The target is a DUF2087 domain-containing protein from Eubacteriales.

Target sequence: MDLKSELRNYLDDEGRLKLYPSKKKYKILSLMFFASKFEKGVSYTEKEVNEILDKAHTFNDRCLIRRELFNKGFLGRLDDCSKYWLEEKQPELNDFKLD

Starting nanobody (VHH) sequence, numbered sequentially along the chain: QVQLQESGGGLVQAGGSLRLSCAASGGTSSISEMAWFRQAPGKAREFAAGIALYSGSTDYEDSVKGRFTISRDNAKNTMYLQMNSLKPEDTAVYYCAAESRKLTENGNISDFYDYWGKGTQVTVSS

In silico complex, binder last:
Amino acid sequence: MDLKSELRNYLDDEGRLKLYPSKKKYKILSLMFFASKFEKGVSYTEKEVNEILDKAHTFNDRCLIRRELFNKGFLGRLDDCSKYWLEEKQPELNDFKLD
Amino acid sequence: QVQLQESGGGLVQAGGSLRLSCAASGGTSSISEMAWFRQAPGKAREFAAGIALYSGSTDYEDSVKGRFTISRDNAKNTMYLQMNSLKPEDTAVYYCAAESRKLTENGNISDFYDYWGKGTQVTVSS
């Protein structure tokens, strides 16, 4: 799957997401796009997660993106949010009911 | 279908407090998360605070941490946002939103915020 092609209408010229899509398919693709900025086996602080997200989008809503990444199973975190990691098994489009 | 009704907005001076309420009705048993979003004039709507219904876990936008507290009364299906130390930049329409989870045999991941209230205006004068 080519995320850049699928998200072309949502990315700016620098490859940053310029809005969080309203349609569920594109929301999922957007979360996959954000997850691709993280490395497996790396531990991140919340500040480090925020910095990665800030470089990847332009609509200034890193808290929403971070929470969605956790809630939908792309990132794991400790209950106190002191540590984040990329989940070993990443969600795929068919893990979600589209409409 | 889930219906959300906000209340508690109004005009308040800087430094003041307001408590927003969001009453949920309809098919509320499927709701997994509730949240407050806000939209200031000329800006995009943004996440302010969220609460997971089963765990009680909360999360806050950095600009409201320590000033806003989200809570829920499960018996009344009502979510609250206590807003203290209000600033003029908190002026916005505040929206209640809900995310539902539908149980399926293929282990579907939670839905996105699909239910929204009509919003309540909060105005903070300097």
């Amino acid at each position: 799957m080519d995320l850049k092609s699928e998200l072309r209408n949502y990315l700016d010229d620098e490859g940053r997401l310029k809005l969080y899509p309203s349609k569920k398919k594109y929301k999922i693709l957007s979360l996959m796009f954000f997850a691709s900025k993280f490395e497996k086996g790396v531990s991140y602080t919340e500040k480090e997660v925020n910095e990665i997200l800030d470089k990847a989008h332009t609509f200034n809503d890193r808290c929403l993106i971070r929470r969605e990444l956790f809630n939908k199973g792309f990132l794991g975190r400790l209950d106190d949010c002191s540590k984040y990691w990329l989940e070993e098994k990443q969600p795929e489009l068919n893990d979600f009911k589209l409409d | 279908q889930v219906q959300l009704q906000e209340s508690g907005g109004g005009l308040v001076q800087a430094g003041g407090s307001l408590r927003l309420s969001c009453a949920a009705s309809g098919g509320t048993s499927s709701i997994s998360e509730m949240a407050w979003f806000r939209q200031a004039p000329g800006k995009a709507r943004e996440f302010a605070a969220g609460i997971a219904l089963y765990s009680g876990s909360t999360d806050y936008e950095d600009s409201v941490k320590g000033r806003f507290t989200i809570s829920r009364d499960n018996a009344k299906n009502t979510m609250y946002l206590q807003m203290n130390s209000l600033k003029p930049e908190d002026t916005a329409v505040y929206y209640c939103a809900a995310e539902s989870r539908k149980l399926t045999e293929n282990g579907n991941i939670s839905d996105f915020y699909d239910y929204w209230g009509k919003g309540t205006q909060v105005t903070v004068s300097s």

None of these binders has been made or tested, so every structure and every effect on binding is a prediction.

The first design mutates two binder residues in CDR3, phenylalanine 112 to tyrosine and tyrosine 113 to phenylalanine. The calculation strongly disfavors it relative to the start. Phe112 originally rests against the target's Lys24, Lys27, Ile28, Leu31, Glu68 and Lys72, whereas Tyr113 only grazes the surface. The variant cannot be placed reliably on the target. An added hydroxyl may fit poorly among the hydrocarbon portions of those side chains, but the two mutations are not separated.

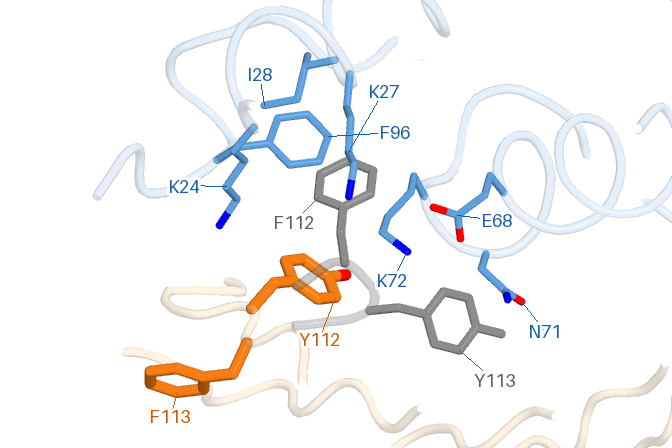
Phenylalanine 112 to tyrosine and tyrosine 113 to phenylalanine are overlaid on the earlier pose, with old side chains gray, new ones orange, and target residues including Lys24, Ile28 and Lys72 blue. These views use one predicted model apiece and draw its polar contacts as dashes; the text follows the consensus of the predictions, so the two can differ.

Again from the start, the binder's CDR2 receives serine 57 to proline and threonine 58 to glutamine. This pair is predicted to boost binding greatly. Ser57 lay at the edge of the target's Arg67 and Arg77, while Pro57 makes a backbone hydrogen bond to Arg67 and packs against the target's Asp79 and Cys81. Proline's ring restricts the backbone, and may hold the loop in a shape that suits these contacts. Position 58 hardly reaches Arg67 before or after. Both mutations are carried forward in the best design so far.

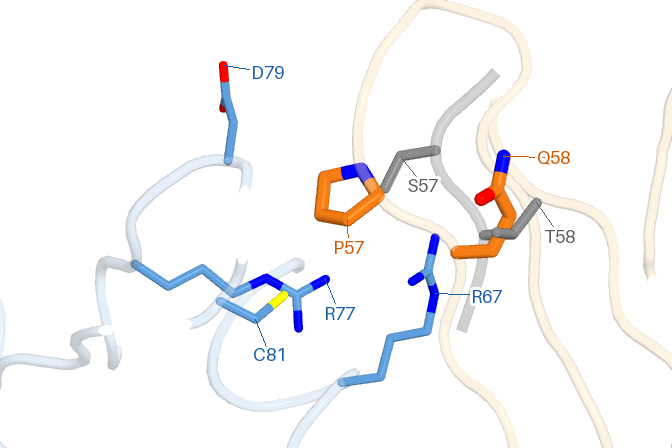
Serine 57 to proline and threonine 58 to glutamine appear beside the target's Arg67, Arg77, Asp79 and Cys81.

In CDR1 of that binder, glutamate 33 to asparagine is predicted to be highly deleterious. Glu33 forms a salt bridge with the target's Arg67 and a hydrogen bond to its Asn71. Asparagine is shorter and uncharged, so it probably cannot replace these interactions, although the modelled complex is too uncertain to show what it does.

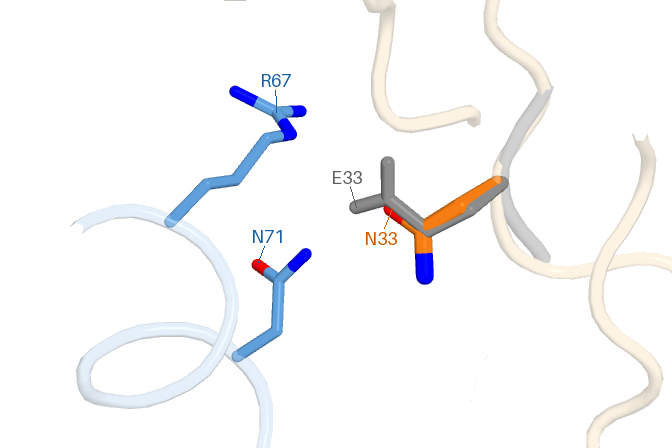
Glutamate 33 to asparagine is overlaid on the earlier pose, near the target's Arg67 and Asn71.

Mutating the binder's phenylalanine 112 to glutamate sharply diminishes predicted binding, and no dependable binding arrangement emerges. The target's Lys24, Lys27 and Lys72 might seem to invite an acid. However, lysine has a long hydrocarbon stem, and together with the target's Ile28 and Leu31 these stems probably offer a surface better suited to an aromatic ring.

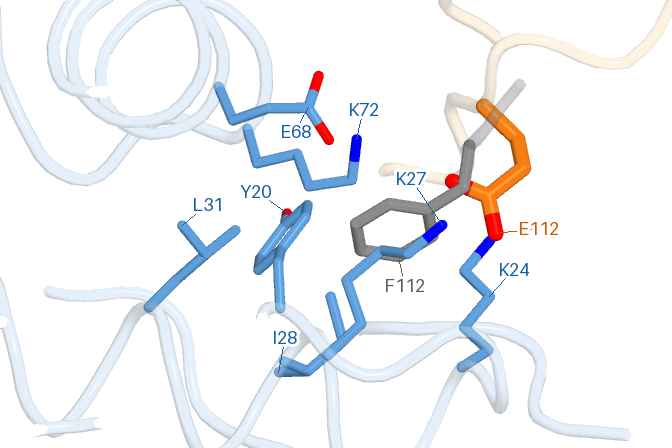
Phenylalanine 112 to glutamate is shown among target residues including Lys24, Lys27, Ile28, Leu31 and Lys72.

The next design changes the binder's proline 57 to serine while retaining Gln58. It is strongly disfavored by the calculation. Serine makes a hydrogen bond to the target's Arg77, but gives up the backbone bond to Arg67 and the packing against Asp79 and Cys81. Undoing one member of a pair reveals its contribution: Gln58 alone cannot sustain the earlier gain, which depends on proline.

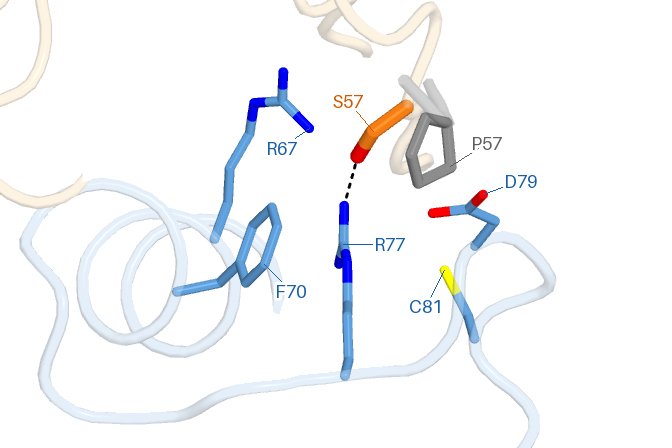
Proline 57 to serine is drawn with the target's Arg67, Phe70, Arg77, Asp79 and Cys81.

Elsewhere in the binder's CDR2, glycine 50 to tyrosine is predicted to diminish binding greatly. Gly50 has only marginal contact with the target's Arg67, and the variant's position on the target is unresolved. A glycine does not always mark room to fill. Here a large ring may crowd the arginine that several binder residues already engage.

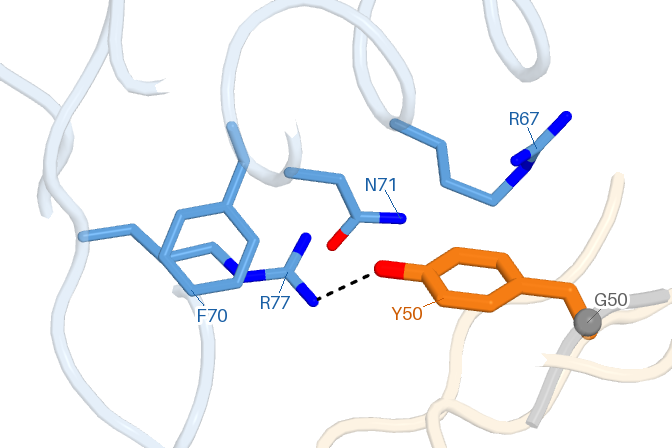
Glycine 50 to tyrosine appears with the target's Arg67, Phe70, Asn71 and Arg77.

Another CDR2 design mutates the binder's proline 57 to glutamate, and the calculation heavily disfavors it. No trustworthy complex is available to inspect. Although the target's arginines are nearby, glutamate would lose the ring that lies against Asp79 and Cys81, free the backbone, and possibly repel that aspartate.

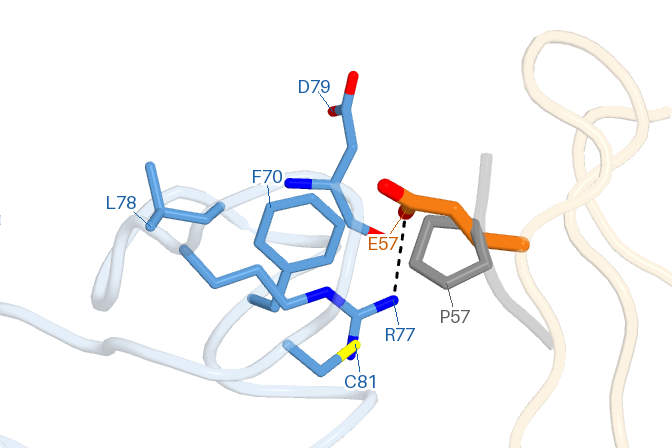
Proline 57 to glutamate is shown near target residues including Arg77, Asp79 and Cys81.

Two mutations in the binder's CDR3, serine 110 to tryptophan and phenylalanine 112 to glutamate, are together predicted to be very deleterious. Beforehand, Ser110 just brushes the target's Lys72 while Phe112 packs extensively. The new contacts cannot be assigned with confidence. Since Glu112 alone is already strongly disfavored, this design shows only that tryptophan does not rescue it.

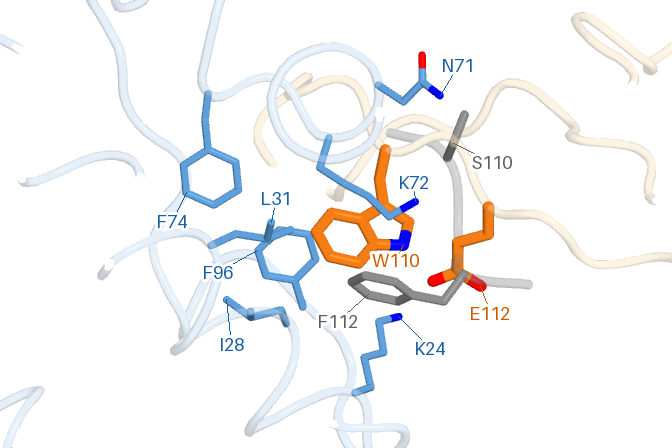
Serine 110 to tryptophan and phenylalanine 112 to glutamate are drawn with target residues including Lys24, Ile28, Lys72 and Phe96.

Aspartate 59 to asparagine, in the binder's CDR2, greatly diminishes computed binding. Asp59 forms salt bridges with the target's Arg66, Arg67 and Arg77, though it also lies near the target's Glu46. The variant has no reliable placement. Because asparagine keeps nearly the same shape without the charge, the result suggests that attraction to the arginines far outweighs repulsion from the glutamate.

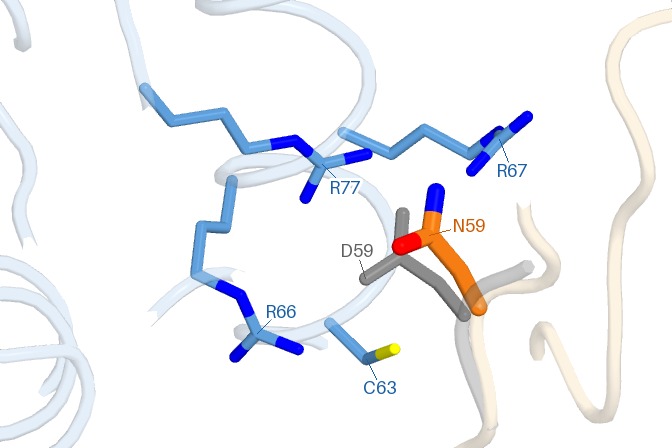
Aspartate 59 to asparagine is overlaid on the earlier pose, beside the target's Cys63, Arg66, Arg67 and Arg77.

With the binder's proline 57 mutated to arginine, the design is strongly disfavored by the calculation. Arginine could in principle pair with the target's Asp79, but the prediction settles on no credible complex. Serine, glutamate and arginine all fall well short here, which points to proline's shape and rigidity as more important than charge.

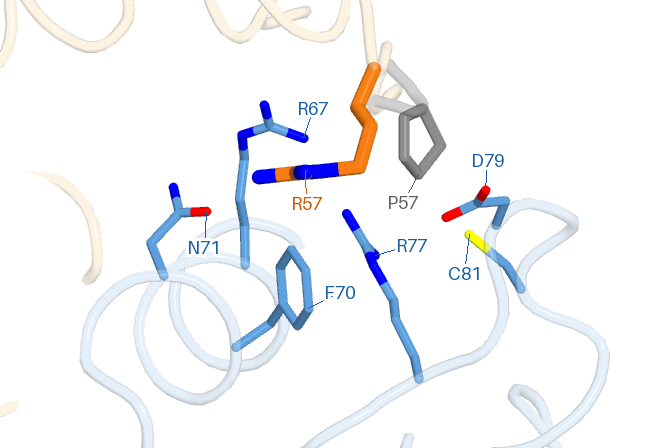
Proline 57 to arginine is overlaid on the earlier pose, with target residues including Arg67, Arg77, Asp79 and Cys81.

In the binder's CDR3, isoleucine 109 to leucine is predicted to be deleterious, though not drastically. Ile109 packs against the target's Phe96, whereas leucine only skims Phe96 and the neighboring Asp95. These side chains are equal in size but branch at different carbons, so the loss probably reflects a poorer fit.

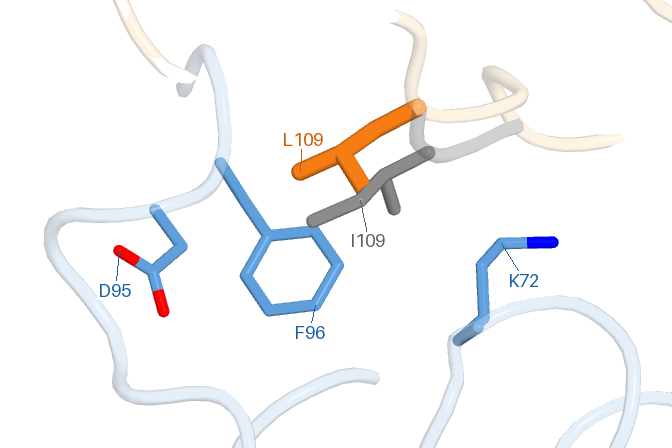
Isoleucine 109 to leucine appears beside the target's Lys72, Asp95 and Phe96.

Changing the binder's alanine 52 to leucine, in CDR2, is expected to diminish binding severely. Ala52 makes only glancing contact with the target's Arg67, and the variant's contacts are uncertain. As at binder position 50, crowding by a larger side chain is plausible, but the contacts alone do not establish the cause.

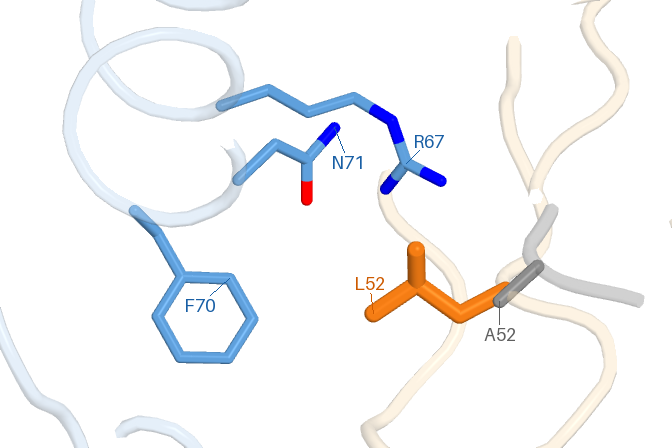
Alanine 52 to leucine is shown with the target's Arg67, Phe70 and Asn71.

Aspartate 111 to leucine, in the binder's CDR3, is predicted to be beneficial. Asp111 had a salt bridge with the target's Lys24 and a backbone hydrogen bond to its Lys72. Leucine loses the bridge, keeps the hydrogen bond and adds packing against Lys72, presumably along its hydrocarbon stem. Contacts also shift around the loop: the binder's Thr104 now meets the target's Lys97, and the binder's Asn108 meets the target's Asp95 and Phe96. Meanwhile, the binder's Phe112 loses contact with the target's Leu31 and Glu68. The gain may therefore reflect how the whole loop settles. Leu111 joins Pro57 and Gln58 in the best design so far.

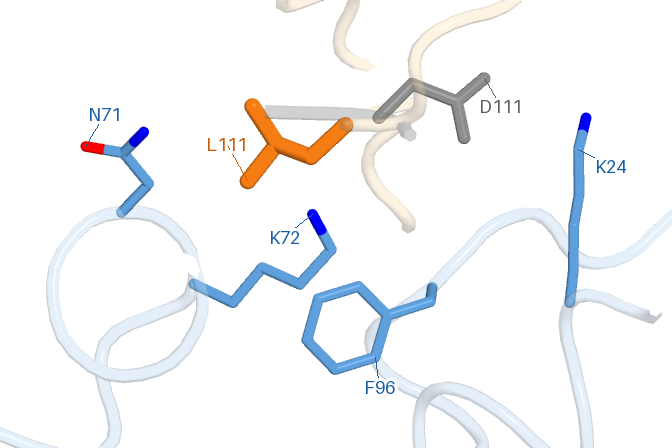
Aspartate 111 to leucine is drawn with the target's Lys24, Asn71, Lys72 and Phe96.

On that background, the binder's CDR3 receives isoleucine 109 to proline and phenylalanine 112 to aspartate. The calculation strongly disfavors the combination. In the best design so far, Ile109 forms backbone-to-backbone hydrogen bonds with the target's Asp95 and Lys97, and Phe112 nestles against the target's Lys24, Lys27, Ile28, Lys72 and Phe96. Either mutation could disrupt this arrangement, and the variant gives no dependable structure to distinguish their effects.

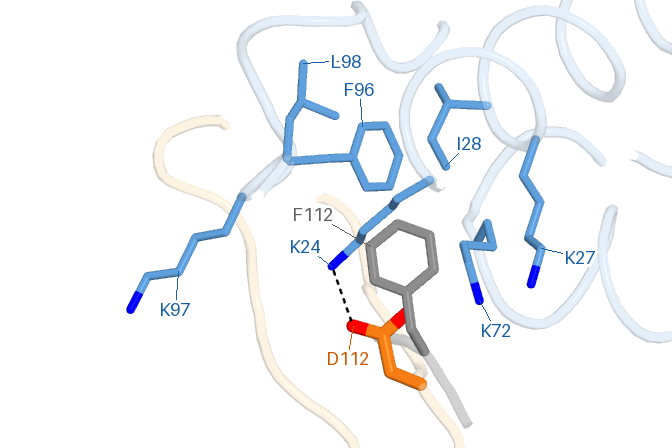
Phenylalanine 112 to aspartate appears among target residues including Lys24, Lys27, Ile28, Lys72 and Phe96.

Glutamate 99 to serine and asparagine 108 to aspartate, both in the binder's CDR3, are jointly predicted to diminish binding greatly. Glu99 sits close to the target's like-charged Glu68, while Asn108 lies against the target's Asp95, Phe96 and Lys97. The pair might relieve one repulsion and create another beside Asp95. With the new complex unresolved and neither mutation tried alone, the cause remains open.

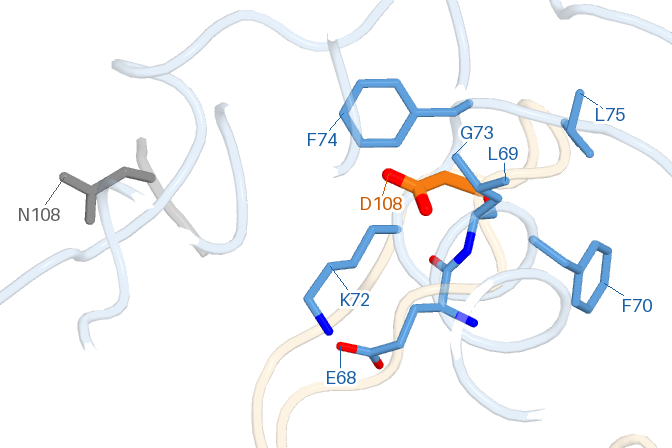
Asparagine 108 to aspartate is overlaid on the earlier pose, with target residues including Glu68, Lys72 and Phe74.

Mutating the binder's phenylalanine 112 to lysine is predicted to be highly deleterious. The change removes the ring and would bring a positive charge toward the target's Lys24, Lys27 and Lys72, though the variant cannot be positioned with confidence. Since glutamate also fares badly, lost nonpolar packing is the likelier common explanation.

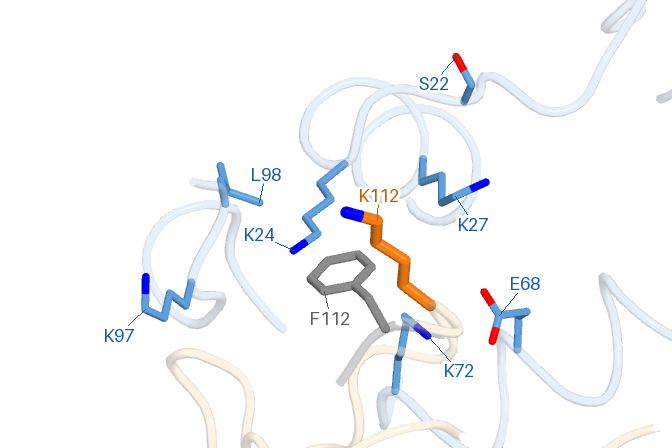
Phenylalanine 112 to lysine is shown near target residues including Lys24, Lys27, Glu68 and Lys72.

On its own, isoleucine 109 to proline in the binder is strongly disfavored by the calculation. The backbone hydrogen bonds to the target's Asp95 and Lys97 give way to a faint contact with Asp95, and the binder's Asn108 loses its packing against the target's Phe96. Proline has no backbone amide hydrogen to donate and restricts the chain's shape, which probably prevents this pairing.

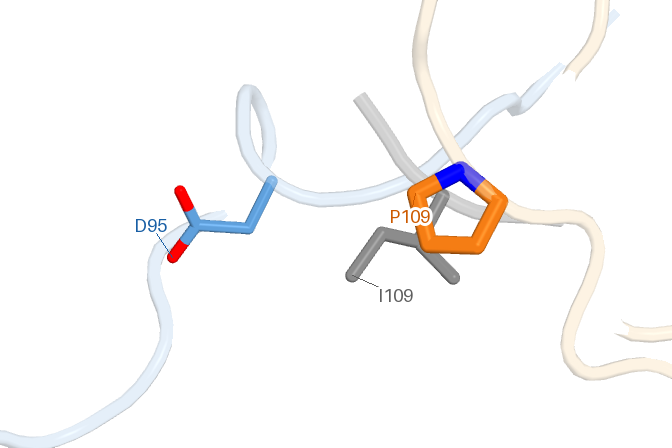
Isoleucine 109 to proline is drawn beside the target's Asp95.

The best design overall carries serine 57 to proline, threonine 58 to glutamine and aspartate 111 to leucine. The calculation strongly favors it over the start, and its interface is predicted with confidence.

Final sequence: QVQLQESGGGLVQAGGSLRLSCAASGGTSSISEMAWFRQAPGKAREFAAGIALYSGPQDYEDSVKGRFTISRDNAKNTMYLQMNSLKPEDTAVYYCAAESRKLTENGNISLFYDYWGKGTQVTVSS

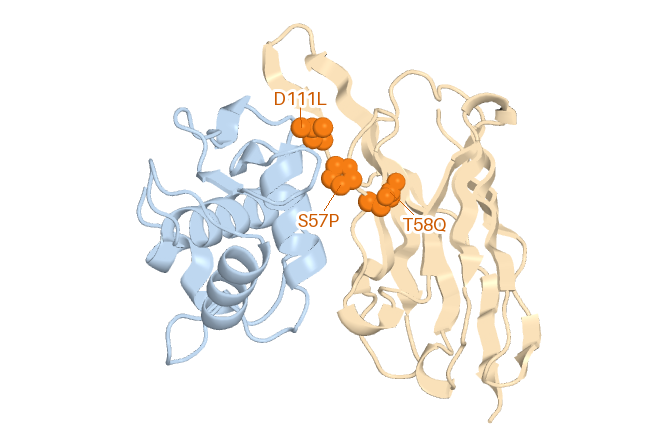
The whole final complex shows the target in pale blue, the binder in pale orange, and the side chains that differ from the start as orange spheres.

Against this target, the predictions favor a binder that meets the arginine-rich surface with acids. The binder's Glu33 pairs with the target's Arg67, and its Asp59 with the target's Arg66, Arg67 and Arg77; asparagine substitutes for neither. Nearby, they favor proline at binder position 57 and small residues at 50 and 52. In the framework, the binder's Phe37 and Phe47 cover the target's Leu64, and its Asp62 pairs with the target's Arg62, although no design probes these positions.

In CDR3, the predictions favor nonpolar side chains against the target's lysines: leucine at binder position 111 beside Lys72, and phenylalanine at 112 among Lys24, Lys27, Ile28, Lys72 and Phe96. They also prefer isoleucine at binder position 109, with its backbone free to pair with the target's Asp95 and Lys97. The binder changes to avoid are a charge of either sign at 112, loss of the acids at 33 and 59, added bulk at 50 or 52, replacement of Pro57, and leucine or especially proline at 109.